# A helical minibinder on an aromatic patch with an acidic rim

A binder at this site has two chemical jobs: covering a cluster of phenylalanine and tyrosine rings, and accommodating the acidic and polar groups beside them, which are costly to bury without partners. The target is a gamma-glutamylcyclotransferase family protein from Spirosoma, and the binder has 92 residues. All structures and binding effects described here come from computation, not from measurement.

Target sequence: MTHNPDFLIVYGTLRPPFDNTFSQYLRQRGRCVGDGSFAGQVFDMGSYPGAIYQENCPTRVCGTVFDISNQKAAILTYLDYYEGVGDQFEKPTEYIRSVVPVHFNDIVENCWVYLYNLPIDDKPLIESGDYAQHISVPFKWSA

Starting binder: MEREYESEEERREYLERLFRKNVGFPPFQRLVLKLLKKLGGNPSREEIIDAFKDVAAIALELDEAEKEVMREIAEENFDELLEAAEEAAKNR

Co-folded model of the target and the binder:
């Protein structure tokens, strides 16, 4: 079992449709290899998502897979900070970095992922499994 | 990659644009709030400025000189910084 994979799946604000400091960092340092999914559910945390991994879950969480092999340690250190993973943050942290099997490009590979690590009982489920699609629903202007 | 500036004024103008772009970005402010949570329930003005500066230095890959200018910018724009942090706190 690969405990130190060369791939990372992101399912929230780090995905390419989002244009911010952190997503730009990942696109500049990693190589996007396509969209993928893992077994689980993703929830709406207010203005960002949180996903859980569930090995036998019939639903899937949709994300974008990056090859981070060129700068793996640097990228993971940076993203750990962005996701609030590390000793400088109060435990339990909101996210934890894990390894899960991810389906992409007709293969299955282990990928790093930041999974939600706090209670989800009161959080809305994103039924599609796709946070980027979820927030792209047309916003009505008051015009 | 280190940035090169033609002048101190150009550097400050660039860092002000970075401040404006990131101060209201919810994930940026949630990270600030996570650092402040470890410090206790009622962070001081200086603690808020320092937390923002530290997040900015890492997130934007600022060198030490840029970090100090960013601290000055955050201090000069504290009302905006505080409003952004309070808004992020409402979003859970």
């Amino acid at each position: 079992m690969t405990h130190n994979p060369d791939f990372l799946i992101v399912y929230g604000t780090l995905r390419p449709p989002f244009d911010n400091t952190f997503s730009q960092y990942l696109r500049q340092r990693g190589r996007c290899v396509g969209d993928g999914s893992f077994a689980g559910q993703v929830f709406d945390m207010g203005s960002y998502p949180g996903a859980i991994y569930q090995e036998n879950c019939p639903t899937r969480v949709c994300g974008t897979v990056f090859d981070i092999s060129n700068q793996k340690a640097a990228i993971l250190t940076y993203l750990d900070y962005y996701e609030g993973v590390g000793d400088q943050f109060e435990k339990p942290t909101e996210y934890i970095r894990s390894v899960v099997p991810v389906h992409f490009n007709d293969i299955v590979e282990n990928c790093w992922v930041y999974l939600y690590n706090l209670p989800i009982d009161d959080k809305p489920l994103i039924e599609s499994g796709d946070y980027a699609q979820h927030i792209s629903v047309p916003f009505k202007w008051s015009a | 990659m280190e940035r090169e500036y033609e002048s101190e004024e150009e550097r400050r103008e660039y860092l002000e644009r970075l401040f404006r772009k990131n101060v209201g970005f919810p994930p940026f402010q949630r990270l600030v709030l996570k650092l402040l949570k470890k410090l206790g329930g009622n962070p001081s003005r200086e603690e808020i400025i320092d937390a923002f500066k530290d997040v900015a230095a890492i997130a934007l890959e600022l060198d030490e000189a840029e970090k100090e200018v960013m601290r000055e910018i955050a201090e000069e724009n504290f009302d905006e910084l505080l409003e952004a942090a309070e808004e992020a706190a409402k979003n859970r």

Each candidate is built on and compared with the parent, meaning the best design so far.

## The second and third helices and their loops

The first candidate combines L35K and E61G. Binder Leu35, in helix 2, rests on target Phe89, while the binder's loop residue Glu61 lies against target Tyr25 and forms a salt bridge with target Arg29. Next to the parent, this variant is predicted to bind far worse, and no reliable pose emerges. Charging a hydrophobic contact and deleting an ion pair could each be responsible.

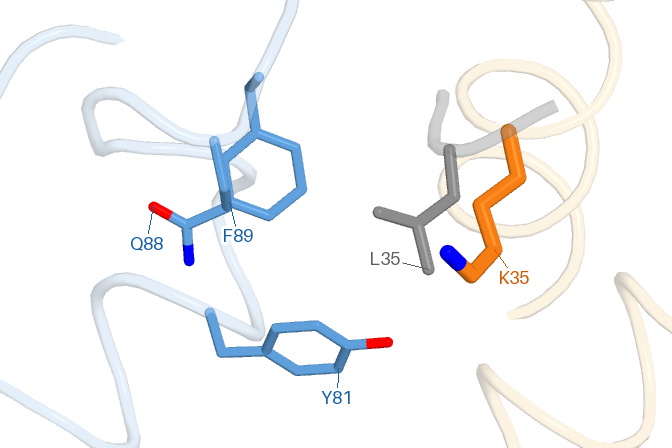
L35K near target Tyr81, Gln88 and Phe89, with the old side chain gray, the new one orange and target residues blue. Only one of the repeated predictions is pictured each time, with dashes for its possible hydrogen bonds; the text goes by what most predictions agree on, which may be fewer bonds.

I58T changes a helix 3 residue that leans on target Tyr81. For this variant, binding probably improves, and it becomes the parent. Threonine touches the same ring, so the contacts leave the gain unexplained; a smaller, more polar group may simply fit better.

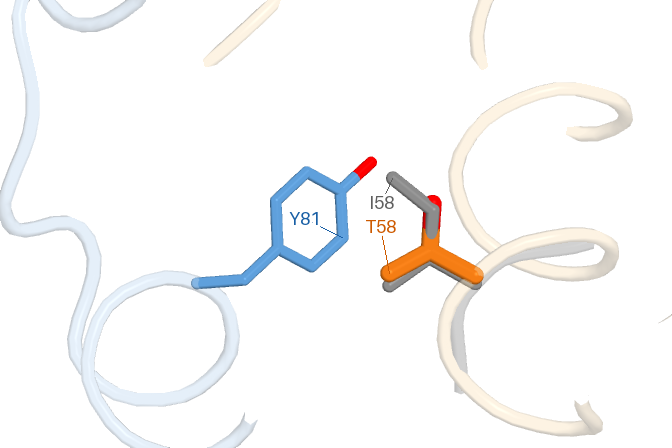
I58T beside target Tyr81.

F25D replaces a binder loop phenylalanine that contacts target Asn20 and Phe22. The predicted call is enhanced binding, and the change is kept. Asp25 only grazes target Asn20, but binder Pro27 and Leu31 now reach target Phe22. Removing the ring may let helix 2 settle closer.

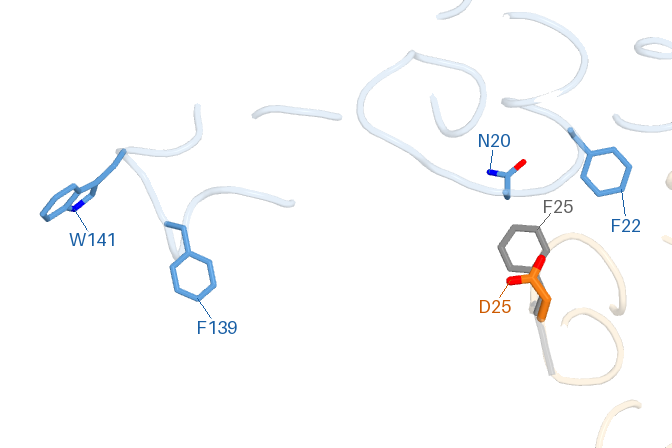
F25D with target Asn20, Phe22, Phe139 and Trp141.

## Helix 2 against target Phe89

L35P alters the binder leucine that now sits against target Gln88 and Phe89. It probably impairs binding severely. Proline makes no lasting contact and the pose shifts, taking binder Leu31 off target Phe89 and separating binder Lys34 from target Glu94. Proline likely distorts the helix as well as removing a greasy contact.

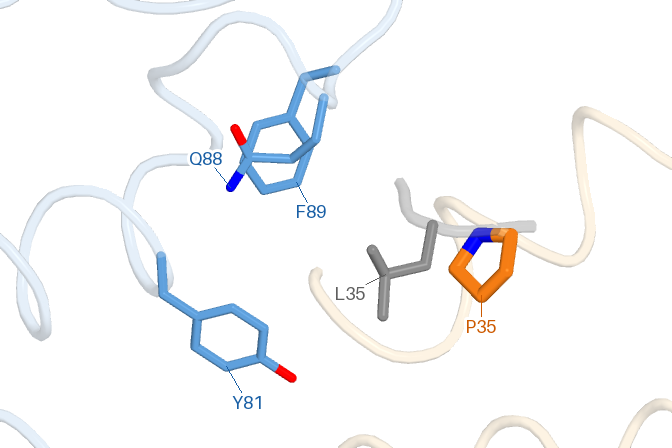
L35P with target Tyr81, Gln88 and Phe89.

L31E changes the helix 2 leucine lying among target Phe22, Tyr81 and Phe89. Introducing it sharply decreases predicted affinity, and the binder has no dependable placement. A carboxylate among these rings would presumably shed its water with little compensation.

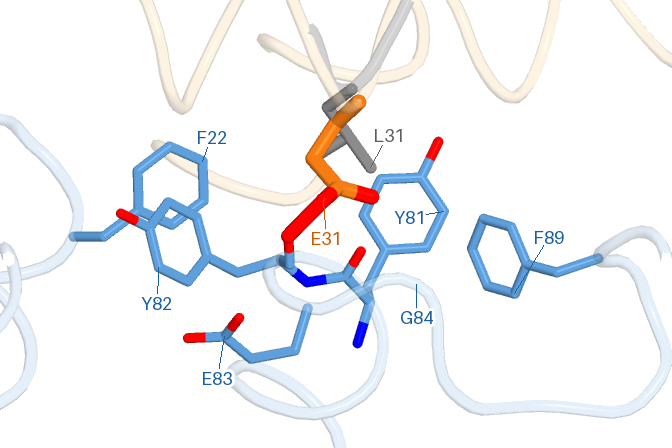
L31E among target Phe22, Tyr81, Tyr82, Glu83, Gly84 and Phe89.

L35R returns to the binder leucine on target Gln88 and Phe89. Against the parent, the variant is expected to bind far worse. Arginine merely brushes target Tyr81, and binder Leu31 and Lys34 both leave target Phe89. Together with the lysine and proline candidates, this suggests a need for a nonpolar, helix-friendly residue.

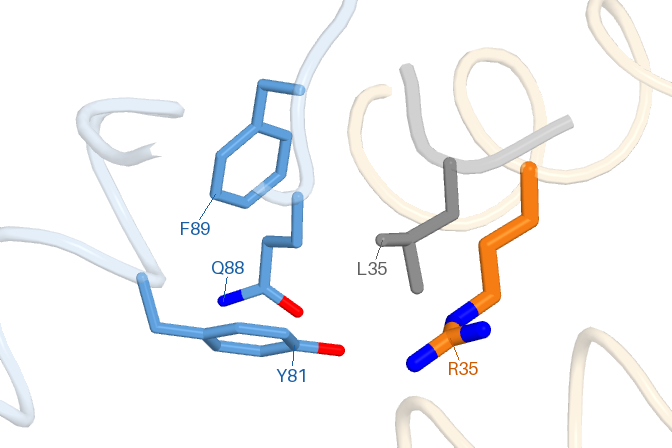
L35R with target Tyr81, Gln88 and Phe89.

## Around target Thr21, Phe22 and Tyr82

N22S shortens the helix 1 asparagine that hydrogen-bonds to target Thr21. For this variant, binding probably deteriorates. Serine holds no steady contact, apparently because its hydroxyl cannot reach as far as the amide.

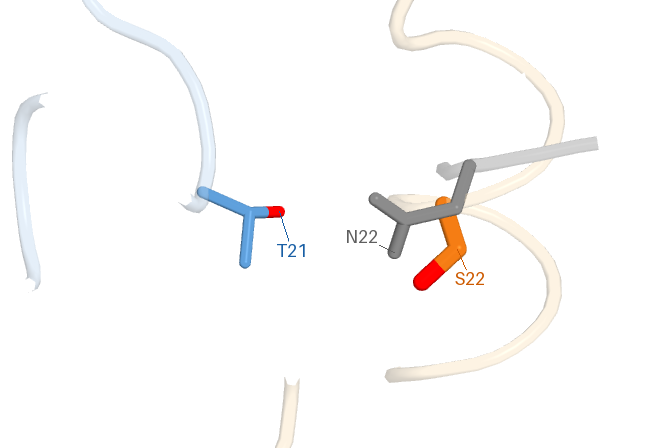
N22S beside target Thr21.

L31V and K34R come together in helix 2. Binder Leu31 touches target Phe22, Tyr81 and Phe89; binder Lys34 lies against target Phe89 and pairs with target Glu94. The prediction is greatly enhanced binding, and both changes enter the parent.

Val31 contacts target Phe22, Tyr81 and Tyr82. Arg34 keeps the lysine's partners, adds contact with target Glu83 and hydrogen-bonds to the backbone of target Tyr82. Binder Arg92 also pairs with target Glu94, although binder Pro27 leaves target Phe22 and binder Arg30 loses a hydrogen bond to target Ser47. A guanidinium can serve several acceptors, and valine may make room for it, but neither change can be credited alone.

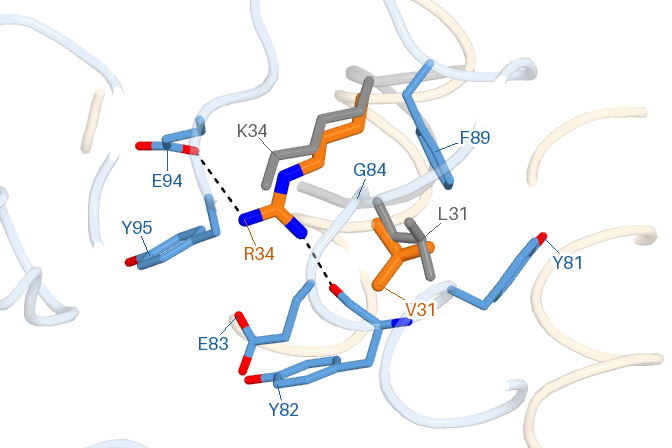
K34R and L31V with target Tyr81, Tyr82, Glu83, Gly84, Phe89, Glu94 and Tyr95.

D25N neutralizes the binder loop aspartate that grazes target Asn20. It probably weakens binding. Asparagine makes the same marginal contact, while binder Lys21 loses its hydrogen bond to target Gln24. The charge may help organize this end of helix 1, though the contacts do not show how.

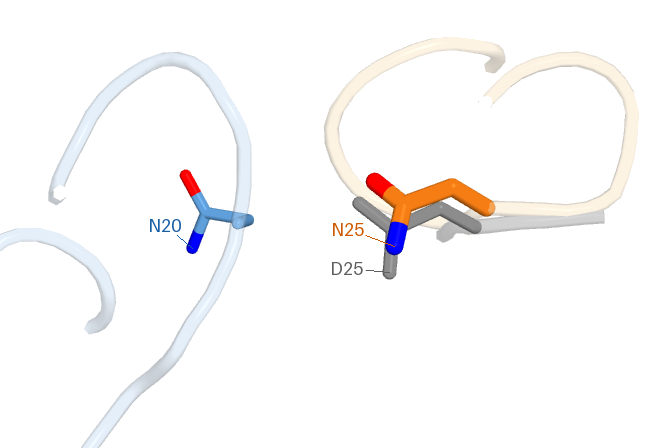
D25N beside target Asn20.

F28Y adds a hydroxyl to the helix 2 ring that meets target Phe22. Introducing it lowers the computed affinity. The ring contact survives, but the salt bridge from binder Arg92 to target Glu94 disappears. An unpartnered hydroxyl could be the cost; the link to that salt bridge is unclear.

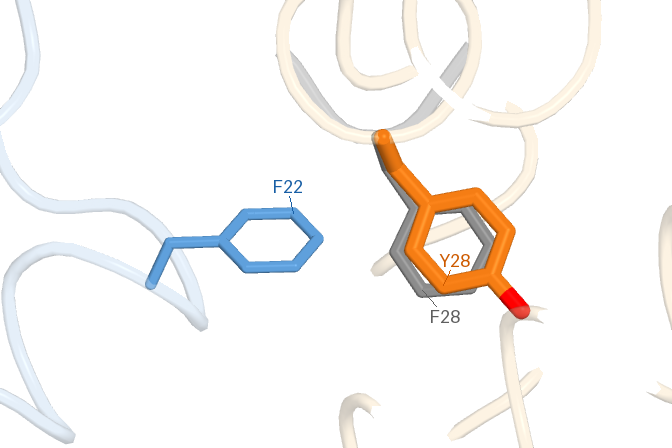
F28Y against target Phe22.

## The flanks at target Thr21 and Tyr81

L60Q changes the helix 3 leucine that covers target Thr21. Next to the parent, modelled binding is far worse. Glutamine still touches the threonine and hydrogen-bonds to it, but binder Asn22 loses its own bond there. The likely result is one hydrogen bond traded for another, with poorer nonpolar cover.

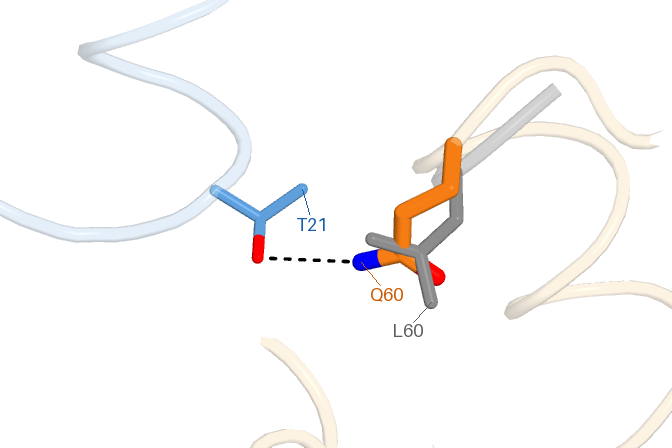
L60Q beside target Thr21.

N22A and L60F alter both binder residues on target Thr21, the hydrogen-bonding asparagine and the covering leucine. For this variant, binding probably deteriorates steeply. Phe60 retains the contact, Ala22 has no stable one, and binder Arg34 leaves target Glu83. The missing amide fits the serine result, but the larger ring may also contribute.

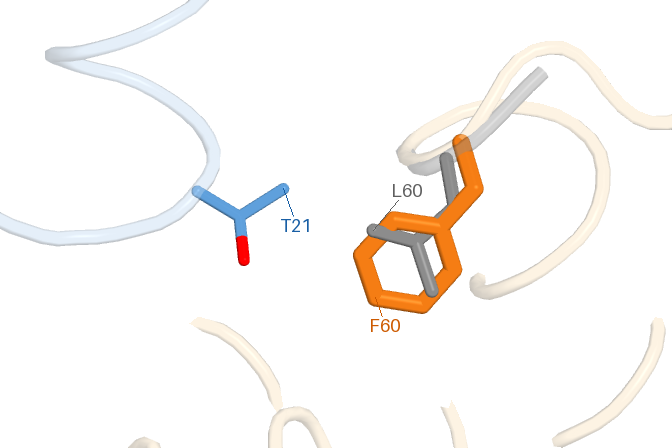
L60F beside target Thr21.

N22L and N91L replace two binder asparagines, one bonded to target Thr21, the other in helix 4 skimming target Met45, Gly46 and Ser47. The predicted call is much reduced binding. The leucines scarcely reach target Thr21 and Ser47, respectively, while binder Arg34 and Lys37 lose target Glu83 and Glu90. Leucine cannot replace the hydrogen bond at position 22, though the blame may be shared.

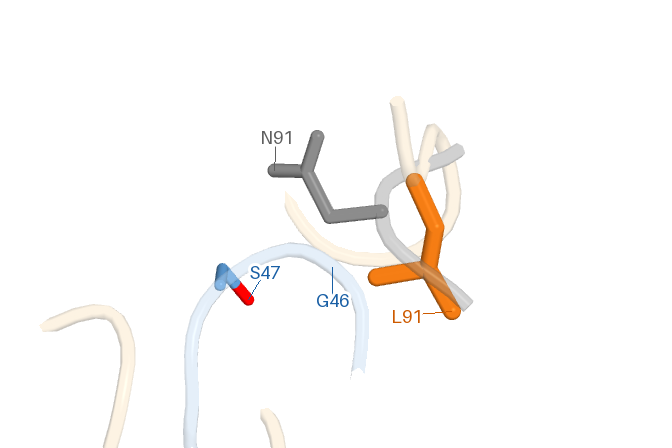
N91L near target Gly46 and Ser47.

V55L enlarges a helix 3 residue resting on target Tyr81. It probably impairs binding badly. Leucine reaches target Phe22 as well, but binder Val31 loses that ring and binder Lys37 leaves target Glu90. The extra bulk seems to displace helix 2.

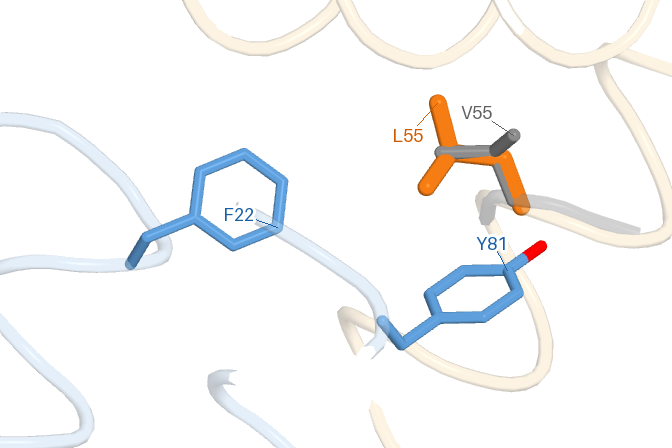
V55L with target Phe22 and Tyr81.

D25Y and D54Y replace binder aspartates that lightly touch target Asn20 from the loop and target Tyr81 from helix 3, respectively. Introducing both greatly decreases expected affinity, leaving no credible pose. A cost for tyrosine at position 25 would fit aspartate's advantage over phenylalanine, but the two effects cannot be separated.

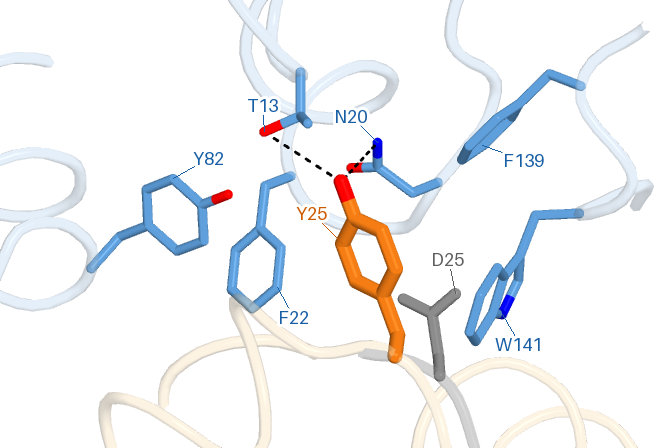
D25Y with target Thr13, Asn20, Phe22, Tyr82, Phe139 and Trp141.

## The acidic rim

R34Q changes the binder arginine that engages the target's Tyr82 backbone, Glu83, Phe89 and Glu94. Compared with the parent, the variant is predicted to bind far worse. Glutamine keeps target Phe89 and hydrogen-bonds to target Glu94, but the salt bridge and the other two contacts go, and binder Val31 leaves target Phe22. Both charge and reach appear to matter.

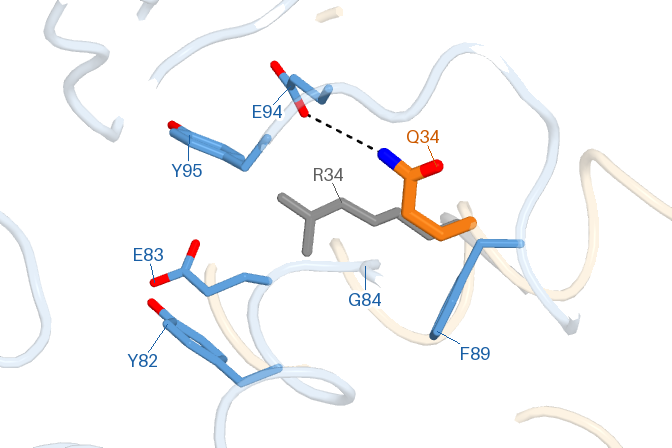
R34Q with target Tyr82, Glu83, Gly84, Phe89, Glu94 and Tyr95.

K21R and K38R exchange two binder lysines. Lys21, in helix 1, hydrogen-bonds to target Gln24; Lys38, in helix 2, bonds to the backbone of target Asp87 and lies along target Gln88 and Phe89. Binding probably persists about unchanged, and the parent stays. Arg21 and Arg38 bond instead to the backbones of target Asp19 and Gln88, respectively, plausibly an even trade.

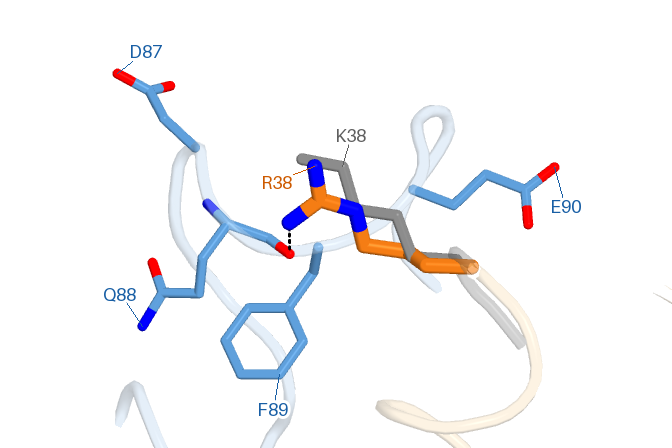
K38R with target Asp87, Gln88, Phe89 and Glu90.

## What this target wants

The best design carries I58T, F25D, L31V and K34R, and is predicted to bind far better than the start, with a confidently modelled interface.

Final binder: MEREYESEEERREYLERLFRKNVGDPPFQRVVLRLLKKLGGNPSREEIIDAFKDVAATALELDEAEKEVMREIAEENFDELLEAAEEAAKNR

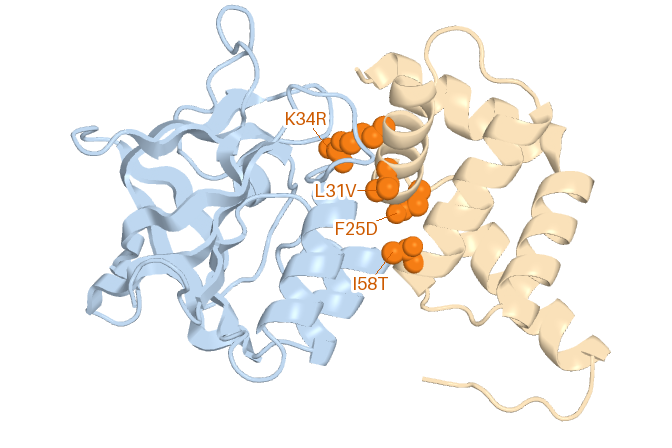
The final complex, with the target pale blue, the binder pale orange and side chains that differ from the start as orange spheres.

The predictions favor a closely fitted, mostly nonpolar center: binder Phe28 on target Phe22, Val31 among the target's Phe22, Tyr81 and Tyr82, Leu35 on target Phe89, and compact Val55 and Thr58 on target Tyr81. At the acidic rim they favor a long cation, binder Arg34, reaching both target Glu94 and the Tyr82 backbone. Target Thr21 is best served by an amide at binder position 22 and leucine at 60. Aspartate is the preferred residue tried at binder position 25, while positions 21 and 38 tolerate a joint swap of lysine for arginine.

On the binder, the predictions argue against an acid at 31, a cation or proline at 35, a hydroxyl on the ring at 28, extra bulk at 55, glutamine at 34 or 60, and removal of the amide at 22.